Interviewer: The target is large ribosomal subunit protein uL10 from Buchnera aphidicola subsp. Cinara cedri: MALNRNKKKKIIKKINNVANKSLSIITANPSKITVNIINKLRKKAKINNIKIYVIRNTLLKKSLKKTIFSKLINIIKGPILVGFSMKHPGSASRLFIKFNKKNINFKILNAIYEKKILNIHEIKDLANLPTHIESITKFVILLKEISLGKFIRVLQNITKK

The starting nanobody, numbered sequentially along its chain, is: QVQLVESGGGLVQAGGSLRLSCAASGSSISTYLLGWYRQAPGKQRDFLAVIDTDGDTNYADSVKGRFTISRDNAKNTAYLQMNSLKVEDTAVYYCAARDVDTFGDPYWGQGTQVTVSS

Folding the sequences together gives this model.
């Protein structure tokens, strides 16, 4: 269904507002992804504070102007499945990688974090970034098992990556 | 780059079984998501089954309980065991593979014809 001008303006404003509140963006090619797969993605996205849109490149380009994601404007082509990480910077990347690993037609395209277009390794690193809760849980478990000497070795592991 | 060649198709009577093979060459499939699709004349290509790098599977509802996907990474081969075949299963069957580590496009085989007679 083609959108009229007023509906296009509302979508542009909505997505621009989401982009300005977002920590990162990741994109995928929506071609050949079934509605059932998109619906599963949207359900998991809601739980993880991720905003999902399927949108034409022209509307997305207008939505991303004057945002931290503006570098994407020059490289997007065709319709785009976009995910915005709203609370944790790796949430959308983590979700998209999970779907990429389970769905033949789920092709990840690009991601931006801290105004940088990420390469494949950086996307994987962003997706593996622990959440606040995951970081606290790992630290508490380590503290319970430590003597003084082990505590020093644990600190070295945390700082090393 | 991976190349895929399907085999094992043919003519079979309804109620019968076939095992399709998908031989990969050019790269190891150990990091590849593998899938089977089919296309009947005049219709779109339909999803049948997928097996991930850990061996977890998912099936279309129309083939659950009748079809089984498997992989043998040592032989660089994927399989589709098709049991209790129906005339409606008549189609060209395609193997697909996508490297999950590189975010690349899927590779497709040329297809193998399966014909189920009543």
């Amino acid at each position: 269904m083609a959108l009229n001008r007023n509906k296009k303006k509302k979508i542009i404003k909505k997505i621009n507002n989401v982009a300005n509140k977002s920590l990162s963006i990741i994109t995928a090619n929506p071609s050949k992804i079934t509605v059932n797969i998109i619906n599963k993605l949207r359900k998991k996205a809601k739980i993880n504070n991720i905003k999902i849109y399927v949108i034409r490149n022209t509307l997305l380009k207008k939505s991303l102007k004057k945002t931290i994601f503006s570098k994407l404007i020059n490289i997007i082509k065709g319709p785009i499945l976009v995910g915005f990480s709203m609370k944790h910077p790796g949430s959308a990347s983590r979700l998209f990688i999970k779907f990429n690993k389970k769905n033949i037609n789920f092709k990840i395209l690009n991601a931006i974090y801290e105004k940088k277009i990420l390469n494949i390794h950086e996307i994987k690193d962003l997706a593996n970034l622990p959440t606040h809760i995951e970081s606290i849980t790992k630290f508490v478990i380590l503290l319970k098992e430590i003597s003084l000497g082990k505590f020093i070795r644990v600190l070295q592991n945390i700082t090393k990556k | 780059q991976v190349q895929l060649v399907e085999s094992g198709g043919g003519l079979v009577q309804a109620g019968g079984s076939l095992r399709l093979s998908c031989a990969a060459s050019g790269s190891s499939i150990s990091t590849y998501l593998l899938g089977w699709y089919r296309q009947a004349p005049g219709k779109q290509r339909d999803f049948l089954a997928v097996i991930d790098t850990d061996g977890d599977t998912n099936y279309a509802d129309s083939v659950k309980g009748r079809f089984t996907i498997s992989r043998d990474n040592a032989k660089n081969t994927a399989y589709l065991q098709m049991n209790s075949l129906k005339v409606e299963d008549t189609a060209v069957y395609y193997c697909a593979a996508r490297d999950v580590d590189t975010f690349g496009d899927p590779y497709w085989g040329q297809g193998t014809q399966v014909t189920v007679s009543s």

All structures and binding changes here come from computed predictions of each variant's interface, not from measurements.

The first variant is D101→S, in the binder's CDR3, where the aspartate has a backbone hydrogen bond to target K124. What happens?

Designer: The edit is predicted to impair binding. Serine keeps the backbone bond, so the contacts don't explain the loss. One possibility is that a negative charge is useful near this lysine-rich surface.

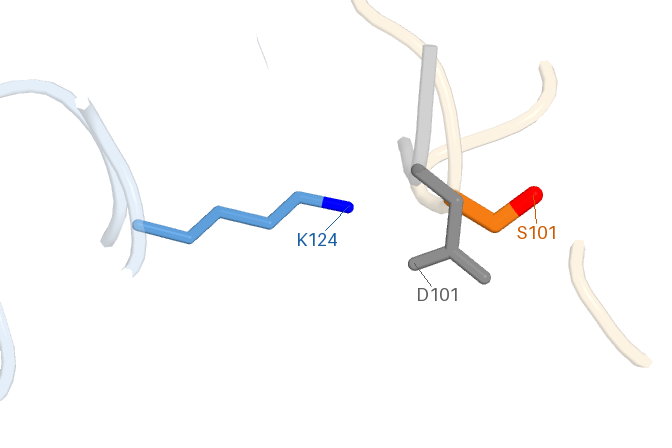
Binder edit D101→S beside target K124, with the old side chain gray, the new one orange and the target residue blue. Throughout, dashed lines are the polar contacts of just the one model drawn; the description keeps to bonds found in a majority of the models.

Interviewer: Binder A96, in CDR3, rests against target I104. How does A96→E fare?

Designer: It is computed to be highly unfavorable, and no reliable binding pose emerges. Glutamate probably brings too much bulk and charge against the hydrocarbon side chain of the isoleucine, where alanine needs room for only a methyl group.

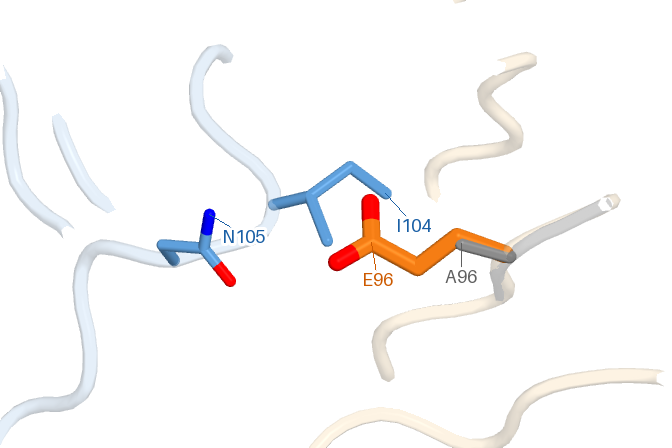
Binder edit A96→E, laid onto the parent's pose, with target I104 and N105.

Interviewer: In CDR2, binder D52 forms a salt bridge with target K102. What about D52→Y?

Designer: That variant is expected to be a much weaker binder. It cannot be placed on the target with confidence. Tyrosine has no negative charge to offer the lysine, which is a likely cause, and its ring may also be hard to accommodate.

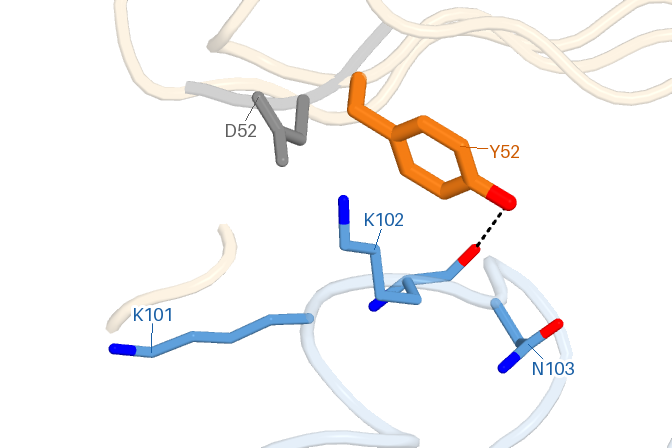
Binder edit D52→Y with target K101, K102 and N103.

Interviewer: And if that same partner of target K102 becomes isoleucine, D52→I?

Designer: The predicted effect is strongly negative. Isoleucine lies against target K102 but cannot pair with its charge. Binder D56 also loses its salt bridge to that lysine, and binder A96 comes away from target I104. Both replacements suggest that position 52 needs its charge, and that contact alone is a poor substitute.

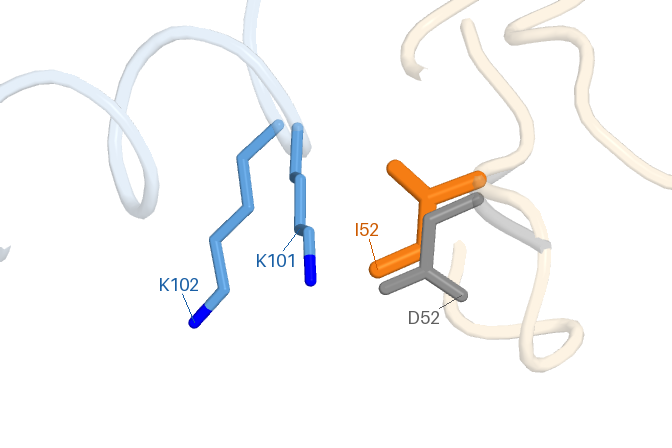
Binder edit D52→I with target K101 and K102.

Interviewer: Binder G104, in CDR3, has no consistent contact with the target. What does G104→Q do?

Designer: It is predicted to be harmful. Glutamine finds no lasting partner either, while the neighboring binder F103 loses contact with target I97 and K124. Glycine allows backbone shapes that other residues resist, so it may help the loop present that ring.

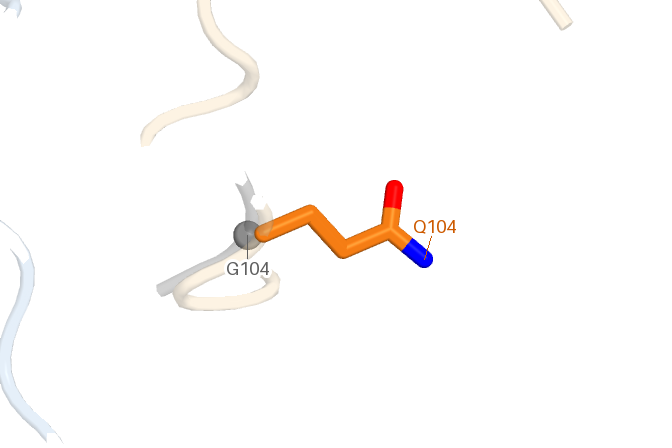
Binder edit G104→Q, with no target residue near enough to be drawn.

Interviewer: Binder G35, in CDR1, only grazes target I104. What comes of G35→W?

Designer: This variant is expected to be a weaker binder. Tryptophan touches target K101 and I104 and hydrogen-bonds to the K101 backbone, but the nanobody shifts. Binder Y37, F47 and D52 gain contacts, while binder L33 leaves target K101, K102 and N103. The new arrangement apparently doesn't make up for the one it displaces.

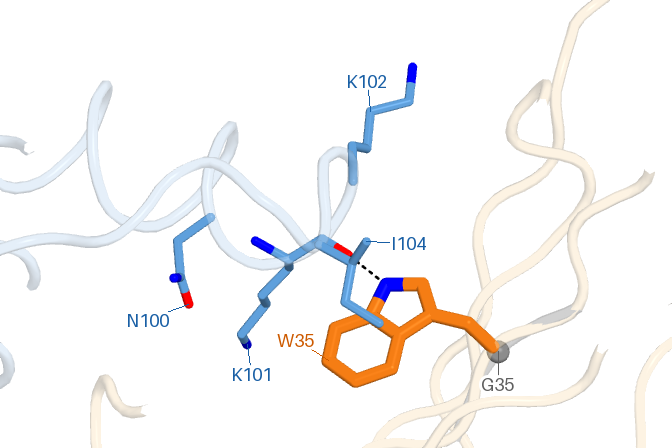
Binder edit G35→W, with the old binder laid onto the new pose, beside target N100, K101, K102 and I104.

Interviewer: Binder P106, in CDR3, sits against target I104. What is the result of P106→L?

Designer: It is predicted to improve binding, and this variant replaces the starting design as the parent sequence. Leucine keeps the contact with target I104. Binder Y37 gains a hydrogen bond to target N105, and binder R98 gains one to target N100 along with packing against I104. Some packing is lost, including binder A96 on target I104 and binder D105 on target K107. A more flexible hydrophobic residue may let the surrounding side chains settle more closely.

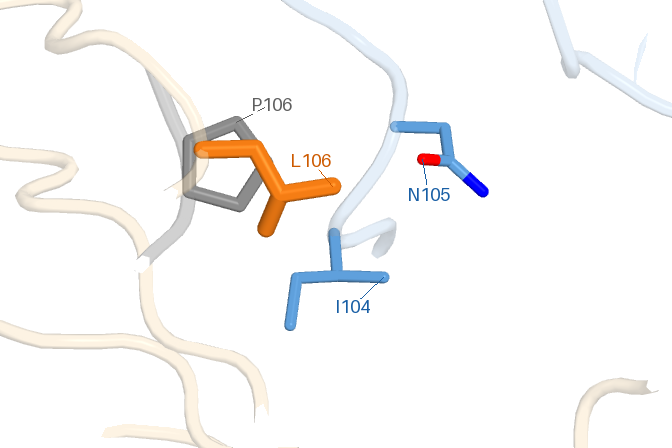
Binder edit P106→L with target I104 and N105.

Interviewer: Binder R98, in CDR3, now hydrogen-bonds to the backbone of target N100, N103, I104 and F106 and to the N100 side chain. It also leans on target I104 and K107. What about R98→K?

Designer: The edit is computed to be unfavorable. Lysine keeps most of those bonds but misses the target I104 backbone. Binder V100 and F103 lose backbone bonds to target N100 and K107, respectively, although binder D54 gains a salt bridge to target K102. Since the charge is unchanged, arginine's broad, flat spread of hydrogen-bond donors is probably what matters.

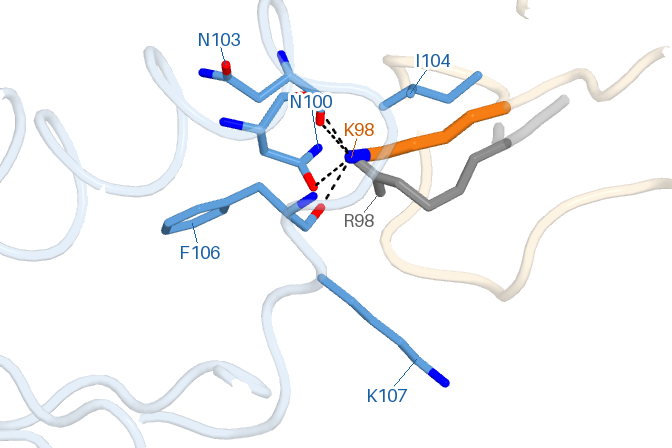
Binder edit R98→K with target N100, N103, I104, F106 and K107.

Interviewer: Suppose that arginine, with its bonds to the target backbone, becomes valine: R98→V?

Designer: Binding is predicted to be severely impaired, with no dependable pose for the complex. Valine is short and its side chain donates no hydrogen bonds, so it presumably leaves the target's carbonyl oxygens without a partner.

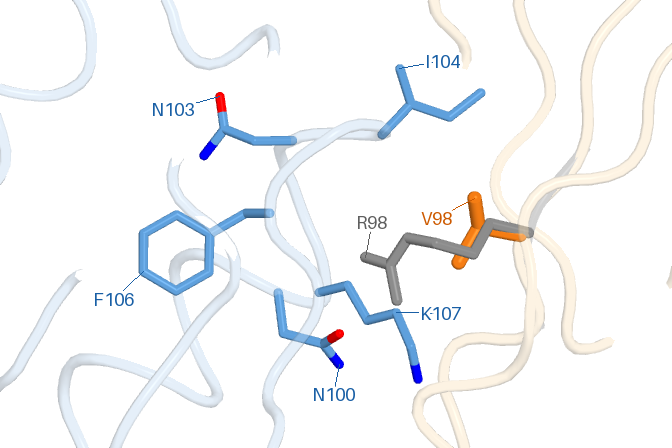
Binder edit R98→V, laid onto the parent's pose, with target N100, N103, I104, F106 and K107.

Interviewer: Back at binder G35, which just brushes target I104, how does G35→Y turn out?

Designer: It is predicted to be very harmful. Tyrosine hydrogen-bonds to the backbone of target K101, and the pose moves again. Binder F47 and N58 meet target K102, and binder D52 pairs with target K101, but binder L33 loses the same contacts as with tryptophan. A large ring here seems incompatible with the original seating.

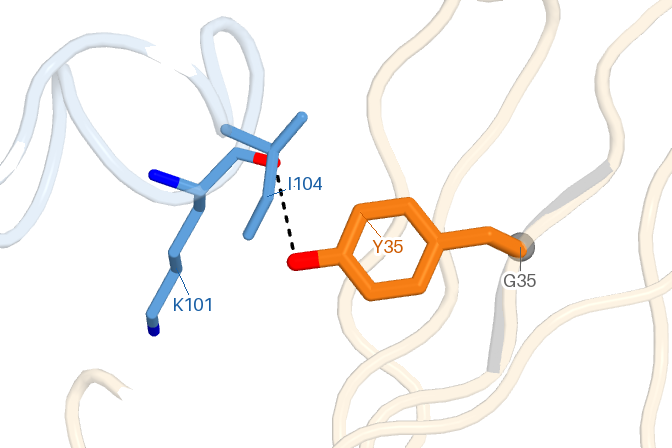
Binder edit G35→Y, with the old binder laid onto the new pose, beside target K101 and I104.

Interviewer: Binder L33 itself, in CDR1, lies along target K101, K102, N103 and I104. What does L33→I do?

Designer: The predicted effect is positive, so I33 joins L106 in the parent sequence. Isoleucine gives up target K101 and keeps the rest. Binder D54 gains a salt bridge to target K102, and binder D105 packs against target K107 again. Branching closer to the backbone may fit this stretch better and bring CDR2 nearer its lysine partner.

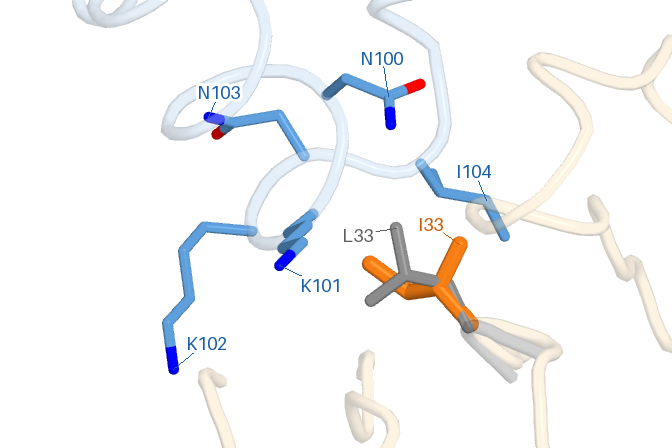
Binder edit L33→I with target N100, K101, K102, N103 and I104.

Interviewer: Binder F103, in CDR3, nestles among target I97, N100, I108, I120, I123 and K124, with a backbone hydrogen bond to target K107. What happens with F103→W?

Designer: A much weaker binder is expected. Tryptophan still reaches the isoleucines and K124 of the target, but loses N100 and the bond to K107. Binder R98 and D105 also stop packing against target K107, as does binder V100 against target N100. The pocket probably fits phenylalanine closely, so a larger ring pushes the loop out of place.

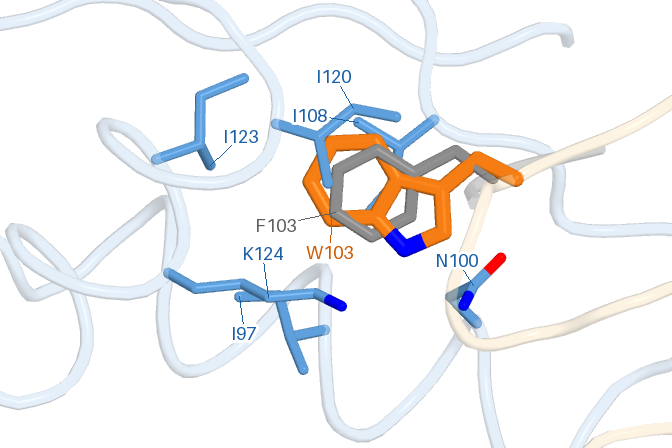
Binder edit F103→W with target I97, N100, I108, I120, I123 and K124.

Interviewer: Binder D101 still has its backbone bond to target K124. What about D101→E?

Designer: It is predicted to be harmless but no real help, and the parent sequence keeps aspartate. Glutamate retains the backbone bond and adds salt bridges to target K101 and K124, while binder V50 meets target I104. Those bridges may be too exposed to water to add much. Taken with serine, this suggests that negative charge matters more here than length.

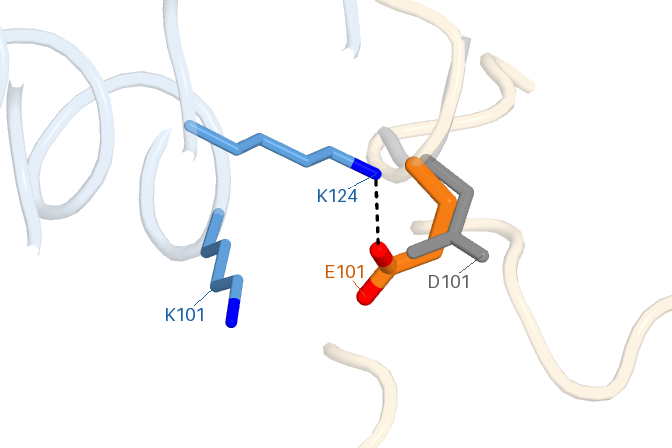
Binder edit D101→E with target K101 and K124.

Interviewer: Binder R98 continues to bond to target N100, N103, I104 and F106 and to touch K107. How does R98→S do?

Designer: The predicted effect is large and negative. No convincing pose is found. Serine can hydrogen-bond, but its small hydroxyl probably cannot reach across the target loop as arginine does.

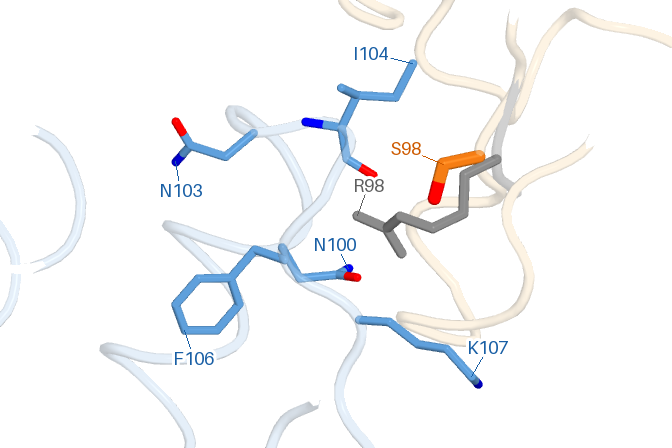
Binder edit R98→S, laid onto the parent's pose, with target N100, N103, I104, F106 and K107.

Interviewer: Binder L34, in CDR1, has only marginal contact with target I104. What follows from L34→G?

Designer: The edit is computed to be roughly neutral and isn't carried forward. Glycine stays just as peripheral to target I104, so the leucine side chain seems to contribute little to the interface. Whether the nanobody needs it to fold stably is a separate question.

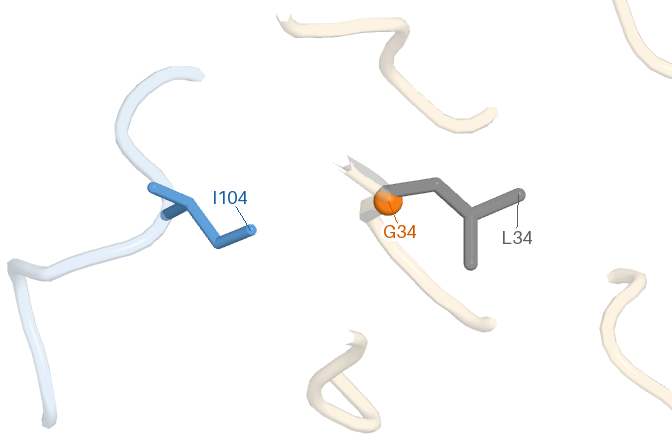
Binder edit L34→G with target I104.

Interviewer: Binder L106 presses against target I104. What is the effect of L106→N?

Designer: It is predicted to impair binding greatly. Asparagine hardly reaches target I104, and binder V100 and F103 lose contacts with target N100, although binder V50 picks up target I104. Asparagine is near leucine in size but polar, whereas both proline and leucine offer a hydrocarbon surface. That surface is likely what helps steady CDR3 on the target.

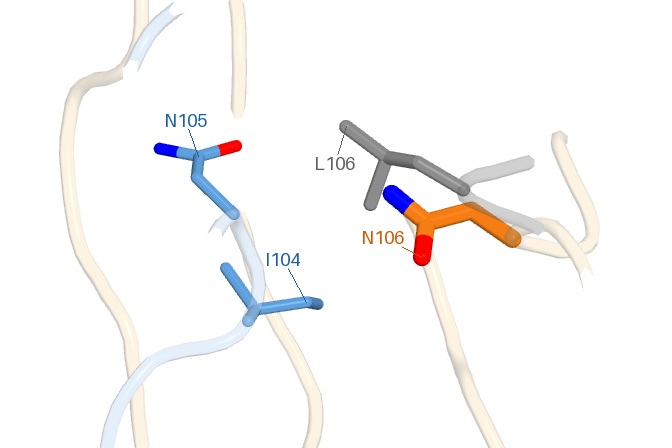
Binder edit L106→N with target I104 and N105.

Interviewer: And R98→N, replacing the binder arginine that bonds to the target backbone between N100 and F106?

Designer: That is computed to be strongly unfavorable, and the binder's placement becomes uncertain. An amide can donate hydrogen bonds, but asparagine probably lacks the reach and charge to engage this loop.

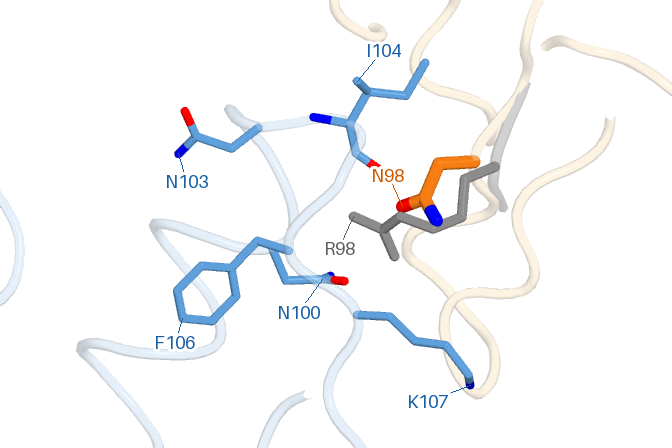
Binder edit R98→N, laid onto the parent's pose, with target N100, N103, I104, F106 and K107.

Interviewer: Which design comes out best overall?

Designer: The one carrying P106→L and L33→I. Its interface is predicted with confidence, and it is expected to be a much stronger binder than the starting nanobody. Its sequence is: QVQLVESGGGLVQAGGSLRLSCAASGSSISTYILGWYRQAPGKQRDFLAVIDTDGDTNYADSVKGRFTISRDNAKNTAYLQMNSLKVEDTAVYYCAARDVDTFGDLYWGQGTQVTVSS

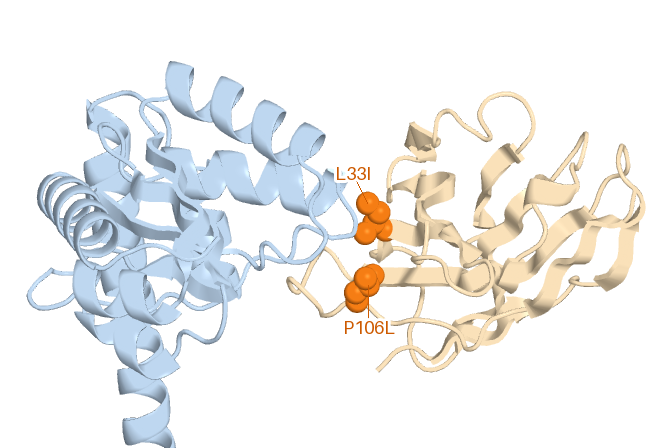
The final complex, with the target pale blue, the binder pale orange and the side chains from L33→I and P106→L as orange spheres.

Interviewer: What does this target want from a binder?

Designer: The predictions favor arginine at binder position 98, bonding to the target backbone at N100, N103, I104 and F106, and phenylalanine at binder position 103, in the pocket lined by target I97, I108, I120 and I123. Around target I104 they favor medium-sized hydrophobic side chains, with isoleucine at binder position 33 and leucine at 106.

They also favor acidic partners for the target's lysines. Binder D52, D54 and D56 surround target K102, binder D105 pairs with target K107, and either aspartate or glutamate serves at binder position 101, near target K124.

In the binder, they argue against large rings at 35, glutamate at 96, glutamine in place of G104, a polar residue at 106, and removing the charge at 52 or 101. At the anchors R98 and F103, even the close relatives lysine and tryptophan are predicted to weaken binding.